Biochemist: A tryptophan sits on a strand at this site, with a tyrosine nearby. What is the protein, and what are we fitting to it?

The target is a cyanovirin-N domain-containing protein from an unclassified Hypoxylon: MRLSLCLYTLGCLSGAFAAPGTPATGGGHIATFKESCKRWQVKQDGGNAWLLAYCADGSGGTWSSVLNLNHCIGNDAGRIVARPQGNFANTCRDLHLDAYARMSATCTPGDVSSSLVLNDFIHNDRGALSCFGFRGCGRHSAGCNDKPPGK

The starting minibinder is: MSDLEELDEAIKGGLSMEGVLFLINEFPVIVEEGNEEEAVEYLEILLEAAKKSPTIRKELVELVKMFIEEGFEDFKPSPKVLKLLEEVKKELGQ

Backbone model:
């Protein structure tokens, strides 16, 4: 059956669904975080760290967006690394984000200083900051006010 | 839901740090959209909330300083909005 052959080639289905213009990782649209966002900042409070930026929405407008970097960054023996649900902020201090979108931190164990280039794994998803399929707060986004789980 | 309604609901429901960061930093986008009356009302609501919340006060002070001192060139406020930003800066002890 011809449809079964397409399903056999899961890449074909992924290609059809993801058609190069839809992949979250920037399909036919080169909207890297650094190229499409501005005035990025990092803020740390308690066990959380948020990335803030103003990002192009792809339709001529701009969104403010907030992304909890605990969804994006982990701590591997004192070195910050890109990692889904990495929860790095509780064990890291002295977060600094420079004009080249490099974030540095000092982390336990060992009070190790390390850095990450955020542009390698942070994306602009039509105005909202995102990483690893997690989409942060943006205009018209349901995830913008901390809501209790299960509500 | 309008930006004003969203702000009112967030304040009534209690604000997390994420919510404060989002709602405070939404103001420049409202300025960019050019709706002067909405920008004025939004800022007035933020100022009143800042009187009751040290967290909101801190973030609002930072936002106002960025607007006045750094000149958000991409988010140019009208003269009326800019005047209100100056008044908010003074009222917050800046």
């Amino acid at each position: 059956m011809r449809l079964s052959l397409c399903l056999y080639t899961l890449g074909c289905l992924s290609g059809a669904f993801a058609a190069p213009g839809t992949p979250a990782t920037g399909g036919g649209h080169i909207a890297t975080f650094k190229e499409s966002c501005k005035r990025w900042q990092v803020k740390q409070d308690g066990g959380n760290a948020w990335l803030l930026a103003y990002c192009a929405d792809g339709s001529g407008g701009t969104w403010s967006s907030v992304l909890n970097l605990n969804h994006c960054i982990g701590n591997d023996a004192g070195r910050i690394v890109a990692r889904p649900q990495g929860n790095f902020a509780n064990t890291c201090r002295d977060l600094h984000l420079d004009a080249y979108a490099r974030m540095s931190a000092t982390c336990t164990p060992g009070d190790v200083s390390s850095s990450l280039v955020l542009n390698d794994f942070i994306h602009n998803d039509r105005g909202a900051l995102s990483c690893f399929g997690f989409r942060g707060c943006g205009r018209h986004s349901a995830g913008c006010n901390d809501k209790p789980p299960g509500k | 839901m309008s930006d004003l309604e969203e702000l009112d609901e967030a304040i009534k429901g209690g604000l997390s740090m994420e919510g404060v960061l989002f709602l405070i930093n939404e103001f420049p986008v409202i300025v960019e959209e050019g709706n002067e009356e909405e920008a004025v009302e939004y800022l007035e609501i933020l100022l009143e909330a800042a009187k009751k919340s040290p967290t909101i006060r801190k973030e609002l002070v930072e936002l106002v300083k960025m607007f006045i001192e750094e000149g958000f060139e991409d988010f140019k406020p009208s003269p009326k909005v800019l005047k209100l930003l100056e008044e908010v800066k003074k009222e917050l002890g800046q």

Structural biologist: Its second helix lies across the target's Trp50, Leu52 and Tyr54. All structures here are computed, and every verdict on binding is a prediction from a modelled interface, not a measurement.

Biochemist: What does L21M/F22H do to complex formation?

Structural biologist: It is predicted to be strongly disfavoured. The binder's Leu21 originally rests against the target's Lys43, Trp50 and Leu52, while Phe22 covers Val66 and the Cys137–Arg139 loop. The variant has no reliable placement. Polar histidine may suit that patch poorly, but the methionine could also be responsible.

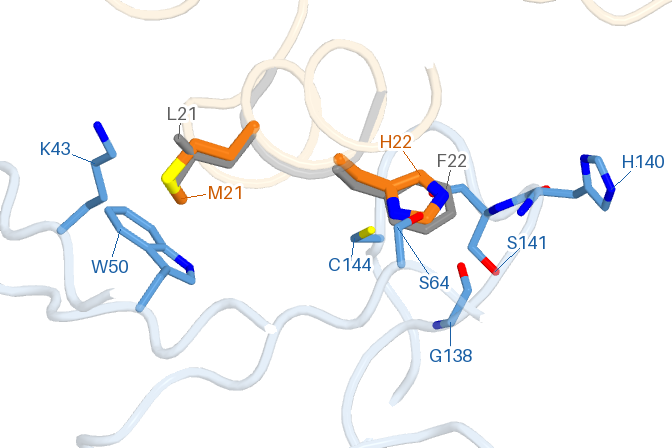
L21M/F22H near the target's Lys43, Trp50 and Ser64, with old side chains gray, new ones orange and target residues blue. Each close-up shows one of several predicted models, with close polar atoms joined by dashes; the text counts only contacts that most of the models share.

Biochemist: Does N25D/E62N hold the target more firmly than the starting design?

Structural biologist: No, far less firmly, by prediction, and with no dependable pose. The binder's Asn25 hydrogen-bonds to the target's Tyr54, and Glu62 forms a salt bridge with its Lys43. The variant puts a charge beside the ring and removes one beside the lysine; either could hurt.

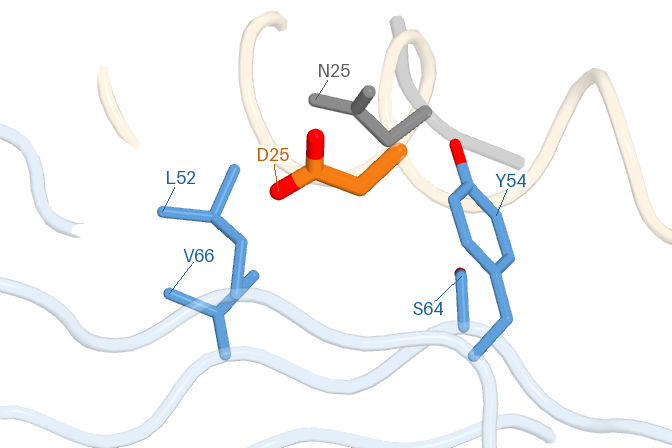
N25D, laid onto the earlier pose, beside the target's Leu52, Tyr54 and Ser64.

Biochemist: Does F22D/E33D make the association less stable?

Structural biologist: No, predicted stability is about the same, so we keep the starting design. Asp33 preserves Glu33's salt bridge to the target's Arg139, but Asp22 leaves the phenylalanine's patch and only grazes the target's His96. The pose is different, so this says little about aspartate in the original site.

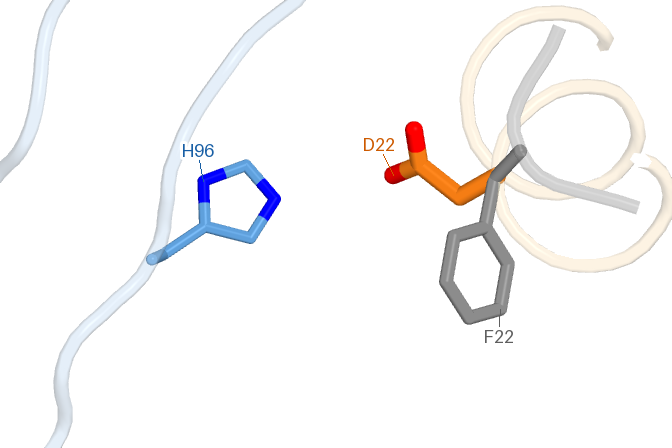
F22D near the target's His96, with the old binder laid onto the new pose.

Biochemist: Is the binder improved by E18M/L21F?

Structural biologist: It appears not; predicted binding worsens. Glu18 touches the target's Trp50 and Cys137, whereas Met18 keeps Trp50 and reaches Lys43, Asp45 and Pro149. Phe21 trades Trp50 for Gln41. The binder shifts, losing its Met17 contact with Trp50 and its Glu62 salt bridge, perhaps to accommodate the ring.

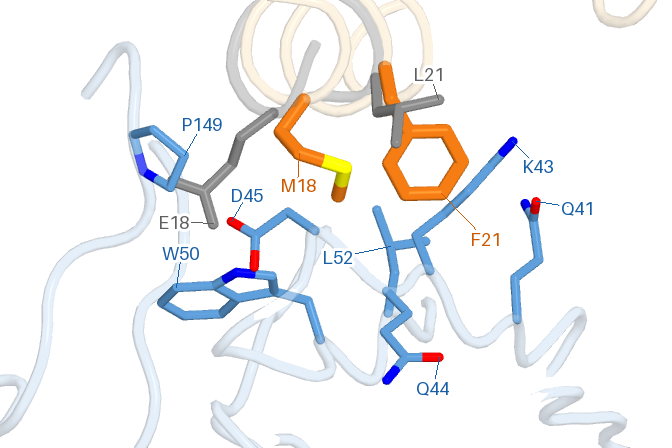
E18M/L21F near the target's Gln41, Lys43 and Trp50, with the old binder laid onto the new pose.

Biochemist: How does F72W/D74N affect complex formation?

Structural biologist: It is predicted to be disfavoured. In this binder loop, Trp72 keeps Phe72's contact with the target's Arg39 and adds Tyr54. But Asn74 loses Asp74's contact with the target's Lys38, and the binder's Phe75 lets go of Lys38 and Tyr54. An acid plausibly suits this basic edge better.

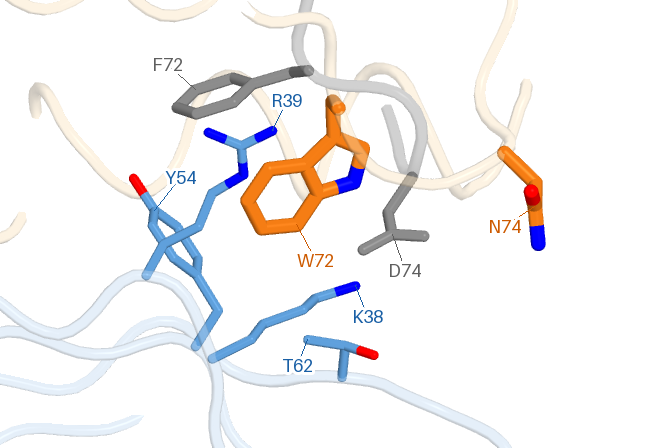
F72W/D74N beside the target's Lys38, Arg39 and Tyr54.

Biochemist: Is the target bound more firmly with M17L/F72K?

Structural biologist: No, less firmly in the model. The pose shifts, and Leu17 touches the target's Asp45 instead of Met17's partner, Trp50. Lys72 loses the phenylalanine's contact with the target's Arg39, possibly because the positive charges repel.

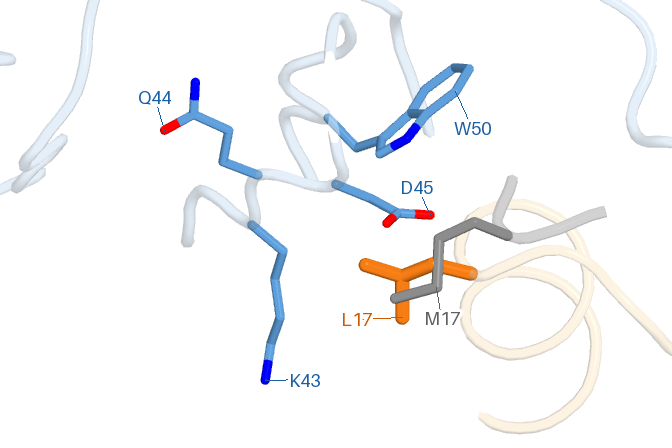
M17L near the target's Asp45 and Trp50.

Biochemist: Does N25E/E26L destabilize the association?

Structural biologist: Yes, it is predicted to be far less stable, with no trustworthy pose. Besides replacing Asn25, this removes Glu26's hydrogen bond to the target's Ser64 and its salt bridge to Arg139. Both variants with an acid at 25 fare badly, though neither isolates it.

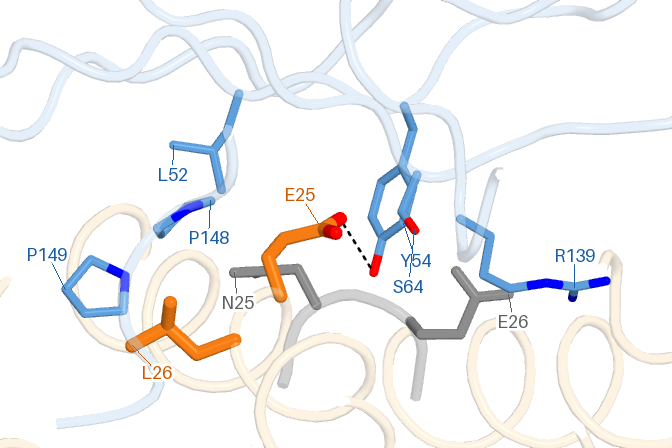
N25E/E26L near the target's Tyr54, Ser64 and Arg139.

Biochemist: Is N25M/E59L an improvement?

Structural biologist: It appears not; modelled binding weakens. Met25 keeps a backbone hydrogen bond to the target's Tyr54 and spreads over Leu52, Ala53 and Ser64, but lacks asparagine's polar tip. Leu59 gives up Glu59's salt bridge to the target's Lys43, and the shifted binder's Pro28 and Val29 leave Tyr54.

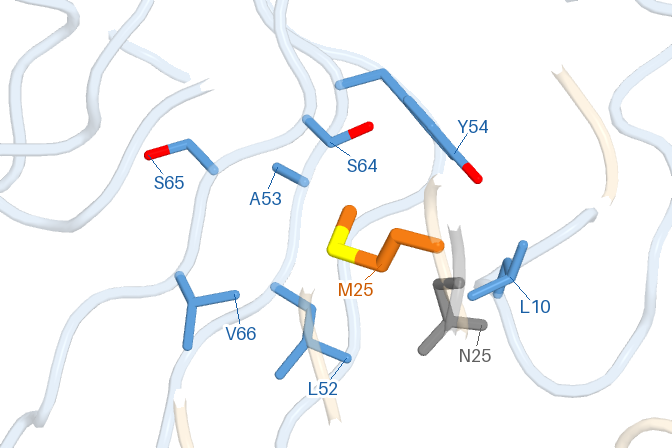
N25M among the target's Leu52, Ala53, Tyr54 and Ser64, with the old binder laid onto the new pose.

Biochemist: What happens to complex formation with D3T/E18Q?

Structural biologist: It is predicted to be favoured, making this the best design so far. Thr3 drops Asp3's salt bridge to the target's Arg139, Gln18 keeps Glu18's contacts with Trp50 and Cys137, and the binder's Leu15 now meets the target's Asn145. A neutral amide may sit more comfortably near the target's Asp146.

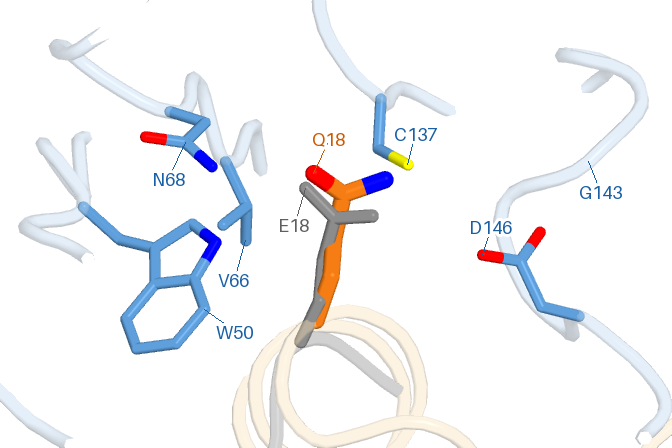
E18Q beside the target's Trp50, Cys137 and Asp146.

Biochemist: Building on that, does G14W/F22H/F72Q tighten the hold?

Structural biologist: No, the predicted hold is far weaker, and the placement is uncertain. Gly14, which skims the target's Asn145, becomes bulky, while the phenylalanines against its Val66 and Arg39 both turn polar. Histidine at 22 is again suspect, but again has company.

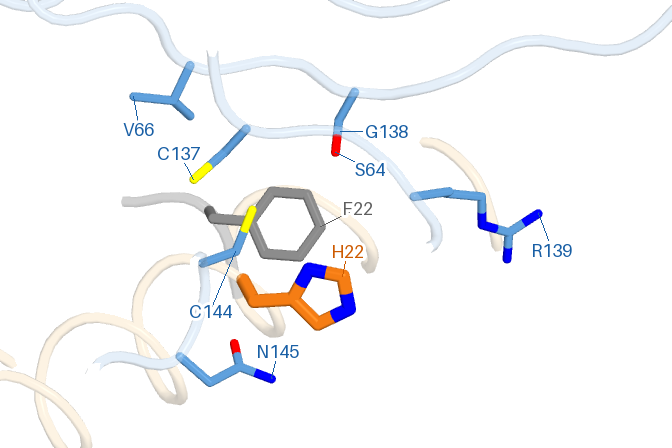
F22H, laid onto the earlier pose, near the target's Val66, Cys137 and Cys144.

Biochemist: Does F22Y/E59A/F75L make the association less stable?

Structural biologist: Yes, much less, the prediction says. Tyr22 keeps the target's Val66 and Gly138 and gains Ser64, but leaves Cys137 and Cys144. Ala59 cannot pair with its Lys43, and Leu75 swaps Lys38 and Tyr54 for Arg39. The pose also shifts, so the hydroxyl cannot be singled out.

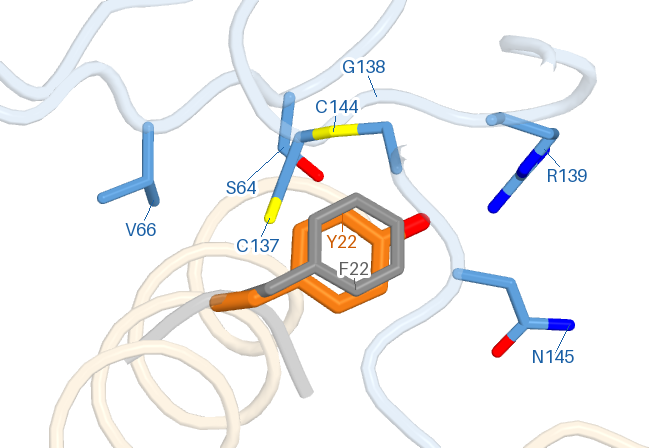
F22Y near the target's Ser64, Val66 and Gly138.

Biochemist: Is the binder improved by S16T/E44K?

Structural biologist: It appears so in the model, and this becomes the best design so far. Ser16 only brushes the target's Asp146, neither Thr16 nor either residue at 44 makes lasting contact, and the binder's Leu15 loses the target's Asn145. The contacts don't explain the gain.

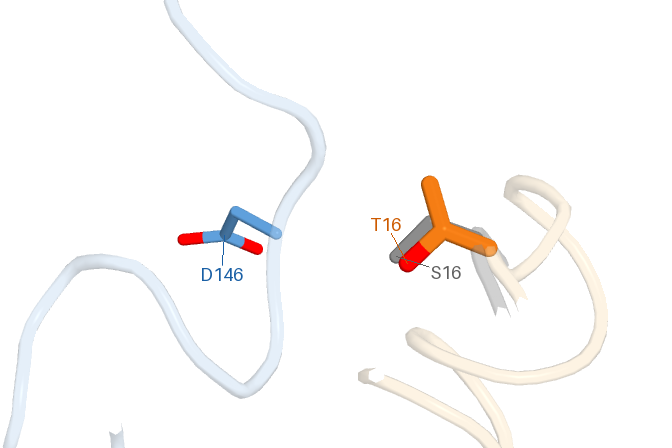
S16T near the target's Asp146.

Biochemist: How does P28G/N35P/L82M affect complex formation?

Structural biologist: It is predicted to be favoured, so we carry these mutations forward too. Gly28 retains little of Pro28's contact with the target's Tyr54, and positions 35 and 82 stay off the interface. The binder's Asn25 loses its hydrogen bonds to Tyr54, but Phe22 gains the target's Ser64 and His140, and Leu15 regains Asn145. Removing proline may let the helix settle differently, though no variant isolates that.

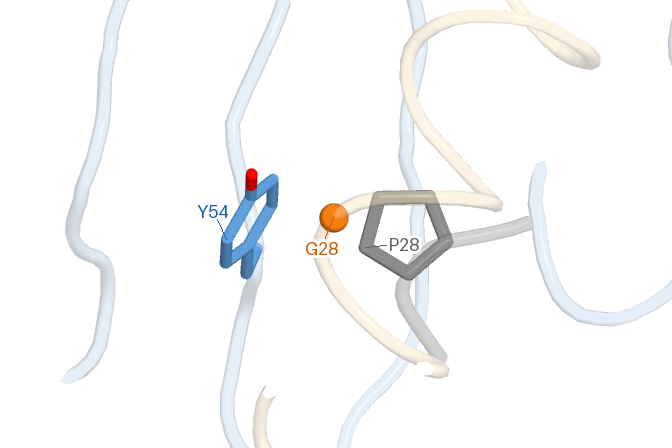
P28G beside the target's Tyr54.

Biochemist: Does T16S/M17L/E26D bind more firmly than the best design so far?

Structural biologist: No, far less firmly, by prediction. Thr16 by now hydrogen-bonds to the target's Asn145, which Ser16 fails to do. Leu17 keeps the target's Asp45 but again loses Trp50. Asp26 hydrogen-bonds to Ser64, which Glu26 merely touches, and pairs with Arg139, yet the binder shifts and its Gln18 loses a hydrogen bond to Trp50.

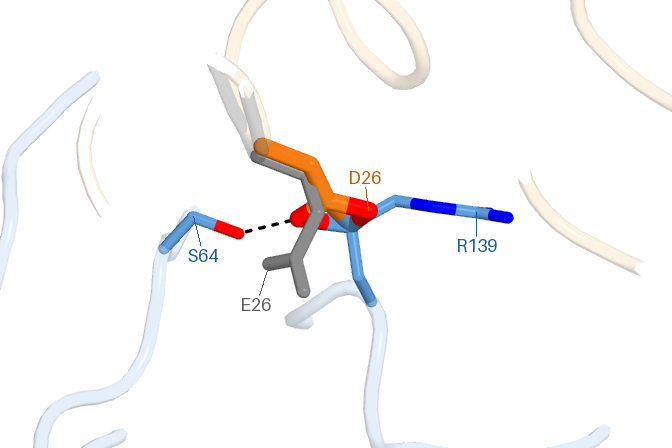
E26D beside the target's Ser64 and Arg139.

Biochemist: Does L21Y/G28R destabilize the association?

Structural biologist: Yes, predicted stability falls. Tyr21 keeps leucine's partners and adds the target's Val66. Arg28 lies against Tyr54, which glycine hardly reaches, and hydrogen-bonds to the target's Gln41 and Arg39 backbone. But the binder's Gln18 loses its hydrogen bond to Trp50, so the extra bulk may disturb the fit.

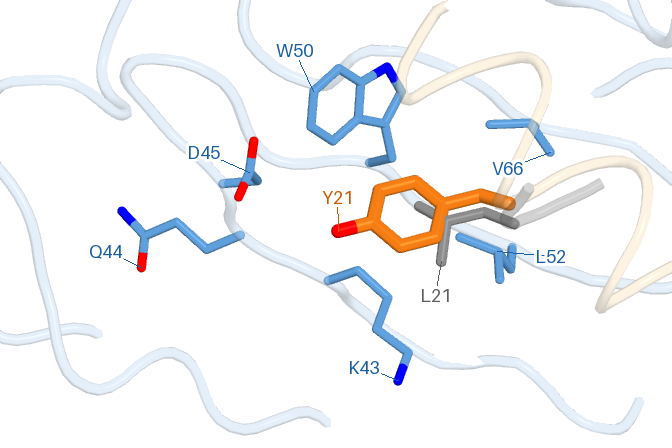
L21Y among the target's Lys43, Trp50, Leu52 and Val66.

Biochemist: Is T16S/Q18E an improvement?

Structural biologist: It appears not; predicted binding worsens. Ser16 again loses the target's Asn145. Glu18 still touches Trp50 and Val66, but forfeits glutamine's hydrogen bonds to Trp50 and the Cys144 backbone, and brings a like charge near the target's Asp146. Both mutations undo parts of earlier gains.

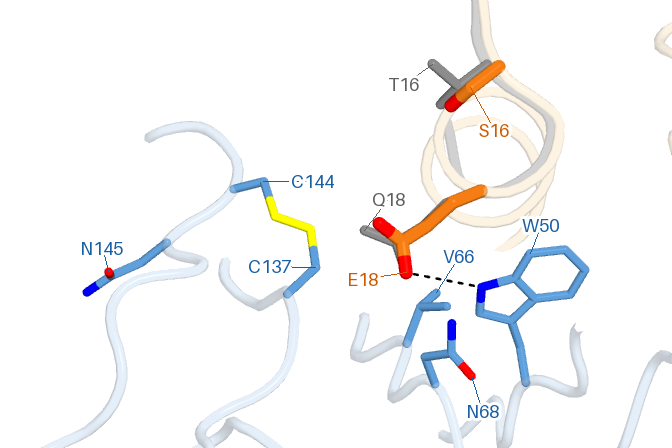
T16S/Q18E near the target's Trp50, Cys144 and Asn145.

Biochemist: Which design comes out best overall?

Structural biologist: The one carrying D3T/S16T/E18Q/P28G/N35P/E44K/L82M. It is predicted to bind far better than the start, with a confidently modelled interface.

Its sequence is: MSTLEELDEAIKGGLTMQGVLFLINEFGVIVEEGPEEEAVEYLKILLEAAKKSPTIRKELVELVKMFIEEGFEDFKPSPKVMKLLEEVKKELGQ

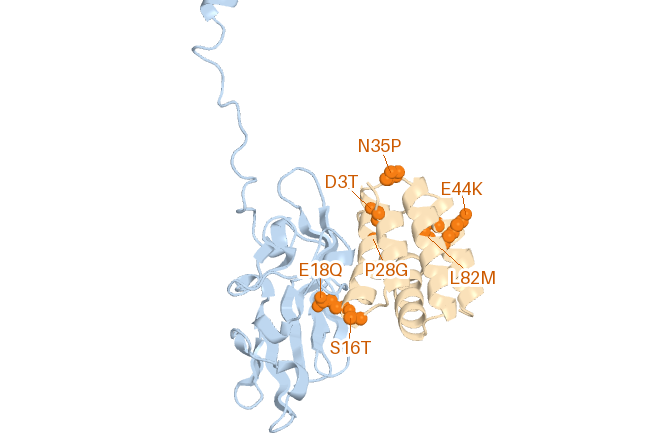
The final complex, with the target pale blue, the binder pale orange and side chains that differ from the start as orange spheres.

Biochemist: So what does this target want from a binder?

Structural biologist: The predictions favour a helix with Met17 and Leu21 against the target's Trp50, and Phe22 between its Val66 and Cys144. They favour neutral hydrogen-bonding groups alongside: Thr16 for the target's Asn145, Gln18 for Trp50 and the Cys144 backbone, and Asn25 for Ser64 and the Ala53 backbone. At the edges, the binder's Glu59 and Glu62 pair with the target's Lys43, Glu32 with Lys38 and Arg39, and Asp74 with Arg39, which Phe72 also touches.

They discourage rings at 21, histidine or tyrosine at 22, acids at 18 or 25, leucine at 17, polar replacements at 72 and removing the acids that face Lys43. These mutations all come in combination, so each preference is an inference.